User: The target is NP_4416A, a DNA-binding protein from Halobacteria, and the site spans helices and neighbouring loops. The binder is an antibody Fv.

Target: MSGEPTDEDLEELRKKKMEQLKEQGGEGQSEAAEAQRQQAEAQKKAILRKTLTDGARKRLNTVQMSKPQFGEKVEQQIVALAQSGRIQGKIDEEKMKELLQEMKPDSQSFDIKRR

Starting binder: VH: EVQLQESGPSLVKPSQTLSLTCSVTGDSLVLSRQSWIRKFPGNKLEYMGYINPKGQTGYHPSLKSRISITRDTSKNQYYLQLNSVTTEDTATYYCASGLLKVWGAGTTVTVSS VL: DIVLTQSPATLSVTPGDSVSLSCRASQSVSNYLHWYQQKSHESPRLLIKYASTSVSGIPSRFSGSGSGTDFTLSINSVETEDFGMYFCQQSYTKLWTFGGGTKLEIK

The two are predicted to dock like this:
């Protein structure tokens, strides 16, 4: 392969790292949890690279720069759908534009009595 | 490739509830707006309403008291319910996805005694 | 509600003519205006998105222009397969709306 890890490569690496930490004894329990968390984050990034075209990723990044909480919510939904096998092909820039428009917060949608 | 298909009755009696199903393949309901549109015998299109990726709905004001759009994301289906139909609801009903690029074939519903 | 008014209601032409169809919005919709064709017994087909952006698979004789409240769909050298209904649709507000349509028919 061209040097990008596959899902099988990532799972194998995670398994080896967890086995190594368990062999170091019981003090490795907190380190094993941290290693698993770091691998989950790396797996999320790999899923996004496989699921989004370059244009879609650029558009999402632009939104994340100005509205980080909104961007994170969209990102989490995409990852969940990809993990469940509900996405066919890649999300392109046009699809991302439409999704962002549909998911953006309705700042005018609830009655705020603050003045 | 995204495909949509409407299903439901072709004949409904006045005062009954019209219930239609749109089955979606090739895309997930939580990535795109899902719409219901109808075409009347006089070739007028009416945007009836939508359900968006967040599960929020919006309806044409003239239908708001008797329309409901729902979905089942696990079946990748969304639904139209139109209560208390009259002969004026006779139309061809379409489901459509996203920026209305992909449409179902449409299903003709006649409301008649 | 944003009302879209299409004119003319009916346009009778001979194949080879070039035509323009009008859509006017009751308030600005920016460039969030799209054009559709619907032939008898078919589902609507997207022709132009965002006022002037071409759609893959649509003949180049279809073009769109305008922004804000006034929009035009142009068909250069109408062909026999172009006869049918044409609709504009706005996506500026959450609740979308269609225009009343223009019927393009053979003279």

How do they meet?

Advisor: Every structure and outcome here is computed, with no experiment behind it. HC and LC mark the binder's heavy and light chains, numbered sequentially rather than by an antibody scheme.

HC Leu31 lies among target Leu81, Ile87, Ile91 and Leu99, and HC Pro53 rests on target Leu99 and Glu102. HC Asp27, HC Arg33 and LC Lys94 form salt bridges with target Lys95, Glu102 and Asp106, respectively. This design is the initial reference.

User: HC K54L/L99Y with LC K94R: good idea or bad idea for binding?

Advisor: Good idea; predicted affinity rises, and this candidate becomes the reference. HC Leu99 only grazes target Glu98, whereas tyrosine lies against Glu98 and Glu102 and hydrogen-bonds to the latter. HC Leu54 keeps contact with target Met103 but loses the lysine's hydrogen bonds. LC Arg94 trades the salt bridge for bonds to the target backbone at Gln101, Glu102 and Lys104. Both new hydrogen-bond donors plausibly suit this oxygen-rich surface, though neither is tested alone.

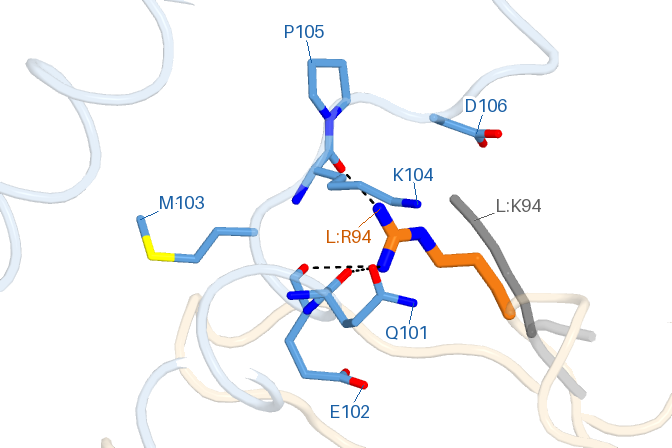
LC K94R beside target Gln101 to Asp106, with the old side chain gray, the new one orange and the target blue. Dashes in these pictures mark polar contacts in a single prediction; the text goes by what most predictions agree on, which may be fewer bonds.

User: Estimate whether HC S28Q/R33Q with LC R94I improves, impairs or maintains binding.

Advisor: Likely impairs it severely. No reliable pose emerges, so the new contacts are unknown. In the reference, HC Ser28 and LC Arg94 bond to the target backbone, and HC Arg33 pairs with target Glu102. Removing two positive charges near an acidic helix may be costly.

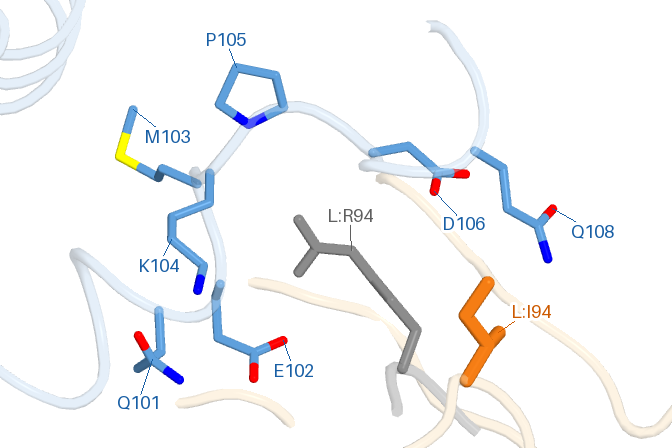
LC R94I laid onto the reference pose, near target Gln101, Glu102 and Lys104.

User: Does HC S28G with LC Y32D weaken or strengthen binding?

Advisor: It strengthens predicted binding, and both mutations join the reference. HC Gly28 gives up serine's bond to the backbone of target Arg86, but neighbouring HC Asp27 now nestles against target Ile87 and Gln88, bonding to the latter's backbone. Glycine's flexibility may let the loop settle. LC position 32 has no lasting contact before or after.

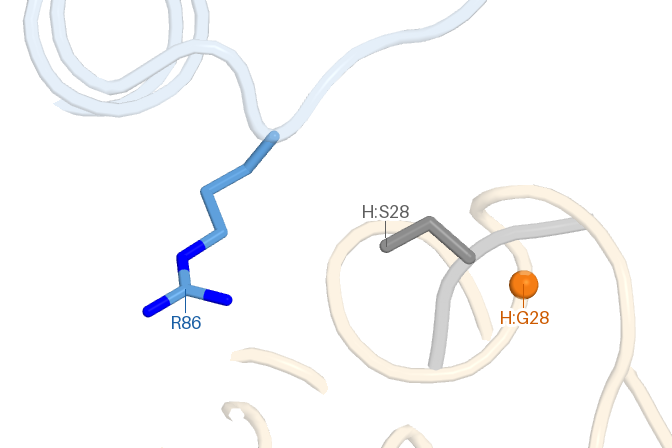
HC S28G beside target Arg86.

User: What would you expect HC V30G/K101R to do to binding, if anything?

Advisor: Probably strengthen it, and this becomes the reference. HC Arg101 forms salt bridges to target Glu94 and Glu98, where lysine has no stable contact. As the pose shifts, HC Gly30 exchanges valine's packing against target Leu81 and Arg86 for a backbone bond to Gln77, and HC Gly28 bonds backbone to backbone with target Arg86. Either arginine's broad charged group or the closer loop approach could explain the gain.

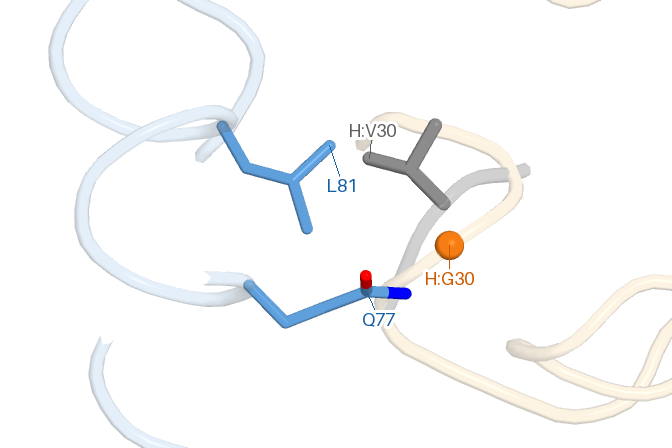
HC V30G near target Gln77 and Leu81, with the old binder laid onto the new pose.

User: Is HC P53S with LC Y50S a good idea or a bad one?

Advisor: Bad; predicted binding drops sharply. HC Pro53 fits against target Leu99, Glu102 and Met103, while serine merely brushes Arg86 in a shifted pose. LC Ser50 loses tyrosine's packing against target Glu94 and its bond to Glu98. Serine probably offers too little surface to replace these rings.

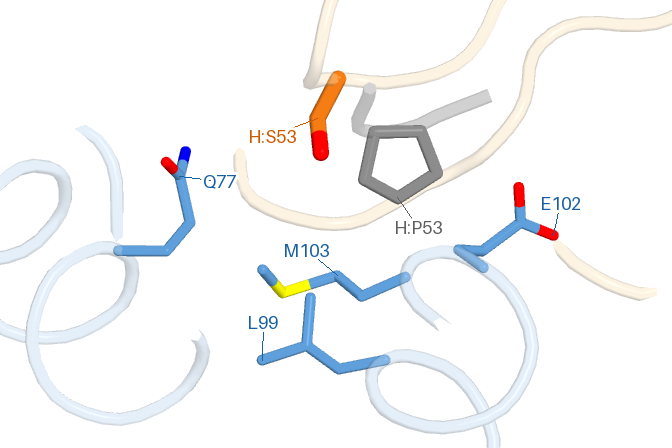
HC P53S with target Gln77, Leu99, Glu102 and Met103.

User: Estimate the effect of HC G26E/R33E.

Advisor: It likely impairs binding greatly. The binder docks differently: HC Glu33 pairs with target Arg86, replacing the bridge to Glu102, and HC Glu26 pairs with target Arg114, where glycine only skims the loop around Arg86. Repulsion from target Glu102 may drive the move, and the new salt bridges evidently do not compensate.

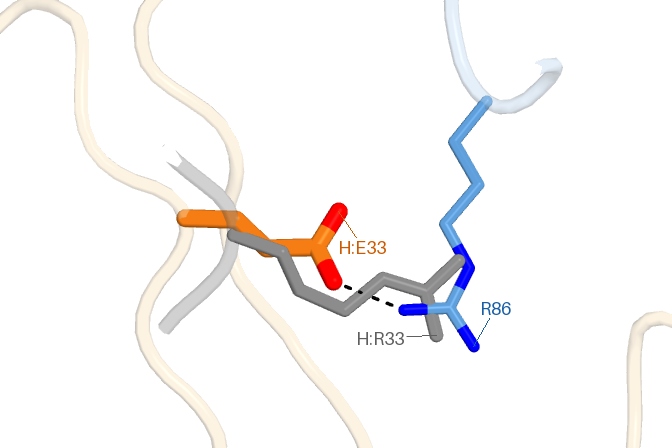
HC R33E near target Arg86, with the old binder laid onto the new pose.

User: Does HC L31P with LC Y50G strengthen or weaken binding?

Advisor: It weakens modelled binding considerably. HC Pro31 keeps target Ile91 and reaches Leu99, but loses leucine's contacts with Leu81 and Ile87. LC Gly50 lets go of target Glu94 and Glu98. The first HC loop also loses hydrogen bonds as the pose shifts, perhaps because proline constrains its backbone.

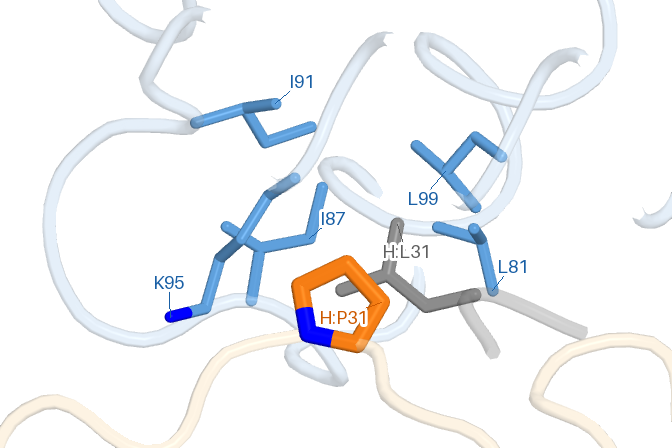
HC L31P among target Leu81, Ile87, Ile91 and Leu99.

User: What would you expect from HC G55P/Y99D?

Advisor: Probably much weaker binding. HC Asp99 loses tyrosine's hold on target Glu98 and Glu102, which likely repel another carboxylate, and the pose shifts. HC position 55 has no stable contact either way, although proline could reshape its loop.

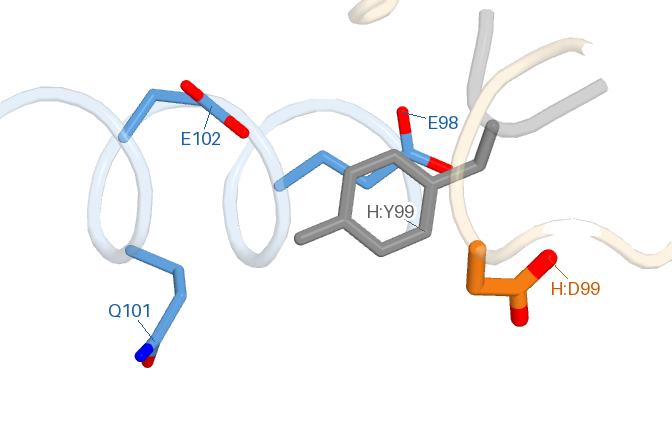
HC Y99D beside target Glu98, Gln101 and Glu102.

User: HC Y99L with LC R94K: good idea or bad?

Advisor: Bad; computed affinity falls steeply with these starting residues restored. HC Leu99 hardly reaches target Glu98 and loses Glu102. LC Lys94 bonds to the target backbone at Glu102 and Lys104 instead of Gln101, and the pose shifts. This suggests that tyrosine, arginine or both matter.

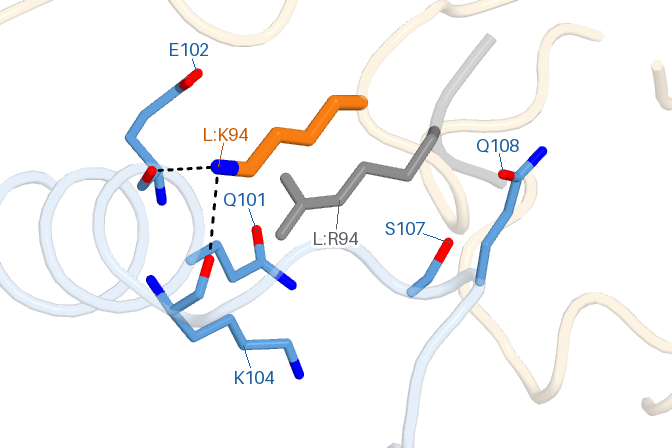
LC R94K near target Gln101, Glu102 and Lys104.

User: Estimate whether HC G26R/D27L/P53T helps, hurts or maintains binding.

Advisor: Likely hurts it badly. HC Arg26 finds no steady partner, HC Leu27 cannot make aspartate's bond to the backbone of target Gln88, and HC Thr53 only grazes target Gln77, losing proline's packing. The shifted pose pairs LC Asp32 with target Lys97, apparently too little in return.

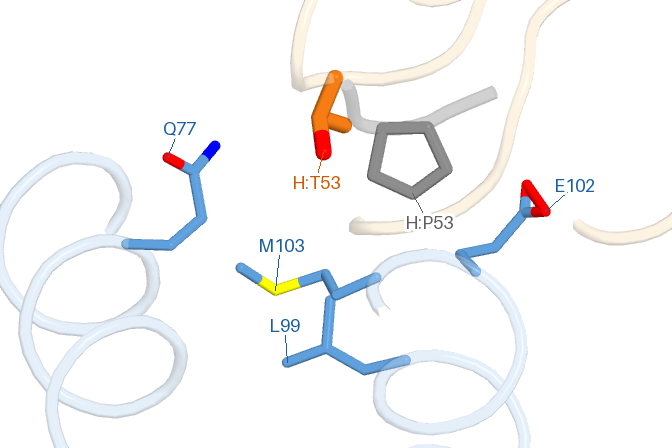
HC P53T with target Gln77, Leu99, Glu102 and Met103.

User: Does HC P53D with LC Y50L/R94K weaken or strengthen binding?

Advisor: It greatly weakens predicted binding. Without a trustworthy pose, new contacts cannot explain why. Plausibly, aspartate suits target Leu99 and Met103 poorly, and leucine cannot replace tyrosine's bond to target Glu98. LC Arg94's bond to target Gln101 is also at risk.

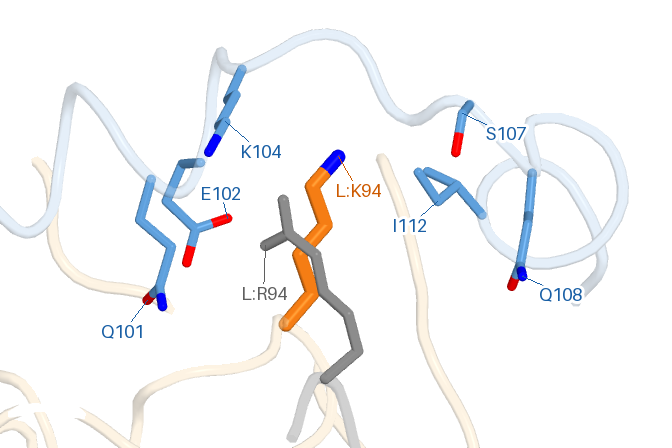
LC R94K with target Gln101, Glu102, Lys104 and Gln108.

User: What might HC D27K with LC Y50L do to binding?

Advisor: Probably weaken it a great deal. HC Lys27 touches target Gln88 without aspartate's hydrogen bond, and LC Leu50 loses target Glu94 and Glu98. The pose shifts, separating framework residues HC Ser74 and Asn76 from target Arg86. The lost polar contacts may help orient the binder.

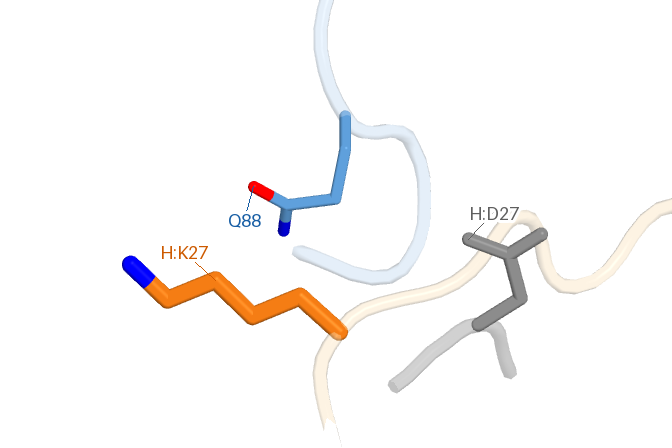
HC D27K beside target Gln88, with the old binder laid onto the new pose.

User: Good idea or bad: HC Y50N with LC K49R?

Advisor: Bad; expected binding is far lower. LC Lys49 forms a salt bridge with target Glu94, which arginine scarcely reaches despite its matching charge. HC Asn50 loses tyrosine's faint contact with target Gln108, and the pose shifts. Fit may matter as much as charge, but either mutation could be responsible.

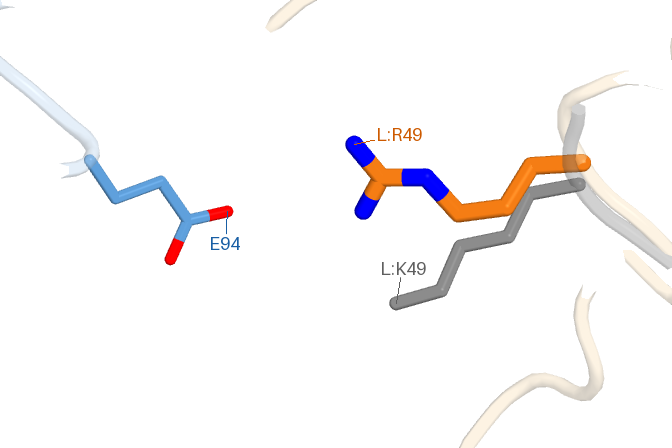
LC K49R beside target Glu94, with the old binder laid onto the new pose.

User: Estimate how HC Y50V/R101H affects binding.

Advisor: It likely impairs it heavily. No dependable pose is found. Histidine, shorter and mostly neutral, probably cannot sustain arginine's bridges to target Glu94 and Glu98. HC Tyr50 only brushes target Gln108, but might support the antibody's own structure.

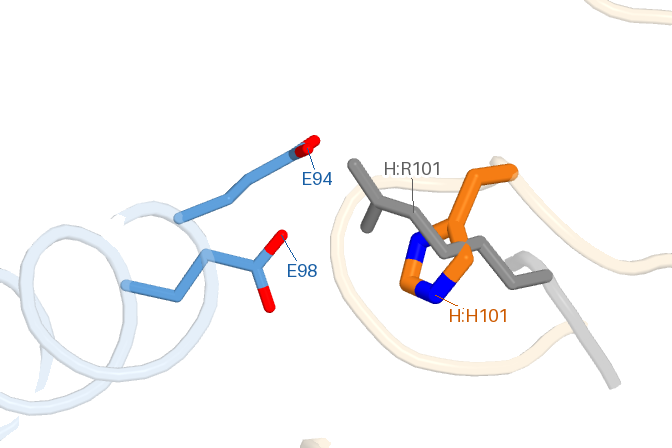
HC R101H near target Glu94 and Glu98.

User: Does HC T57I/Y99F weaken or strengthen binding?

Advisor: It weakens predicted binding, though less drastically, so the reference stands. HC Phe99 still lies against target Glu98 and Glu102 and adds Gln101, but lacks the hydroxyl that bonds to Glu102. HC Ile57 loses a backbone bond to target Gln108. The ring seems to preserve packing, while either missing bond could explain the drop.

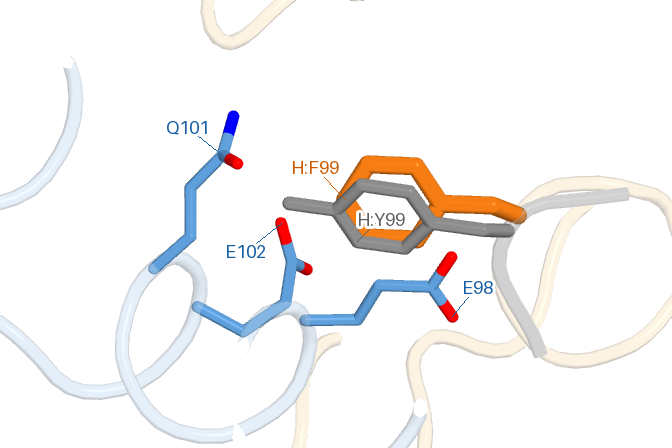
HC Y99F beside target Glu98, Gln101 and Glu102.

User: Which design is best overall?

Advisor: The one carrying HC S28G/V30G/K54L/L99Y/K101R and LC Y32D/K94R. Its interface is confidently modelled, and it is predicted to bind far better than the start.

Its sequence: VH: EVQLQESGPSLVKPSQTLSLTCSVTGDGLGLSRQSWIRKFPGNKLEYMGYINPLGQTGYHPSLKSRISITRDTSKNQYYLQLNSVTTEDTATYYCASGYLRVWGAGTTVTVSS VL: DIVLTQSPATLSVTPGDSVSLSCRASQSVSNDLHWYQQKSHESPRLLIKYASTSVSGIPSRFSGSGSGTDFTLSINSVETEDFGMYFCQQSYTRLWTFGGGTKLEIK

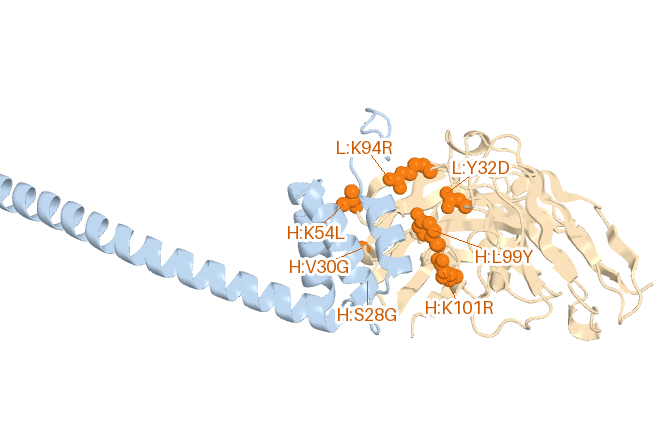
The whole final complex, target pale blue and binder pale orange, with side chains that differ from the start as orange spheres.

User: What does this target want from a binder?

Advisor: The predictions favor positive charges and hydrogen-bond donors along the target's acidic stripe of Glu94, Glu98 and Glu102: arginine at HC 33 and 101, lysine at LC 49, and tyrosine at HC 99 and LC 50. LC Arg94 bonds to the target backbone nearby.

They also favor nonpolar packing, with HC Leu31 against target Leu81, Ile87 and Ile91, and HC Pro53 and Leu54 around target Met103. Glycines at HC 28 and 30 appear to let the backbone reach target Arg86 and Gln77, while HC Asp27 holds target Gln88.

They argue against acids facing the stripe, stripping the contacting tyrosines, replacing HC Pro53 with polar residues, and assuming lysine and arginine are interchangeable. Every candidate combines mutations, so each single-position preference remains an inference.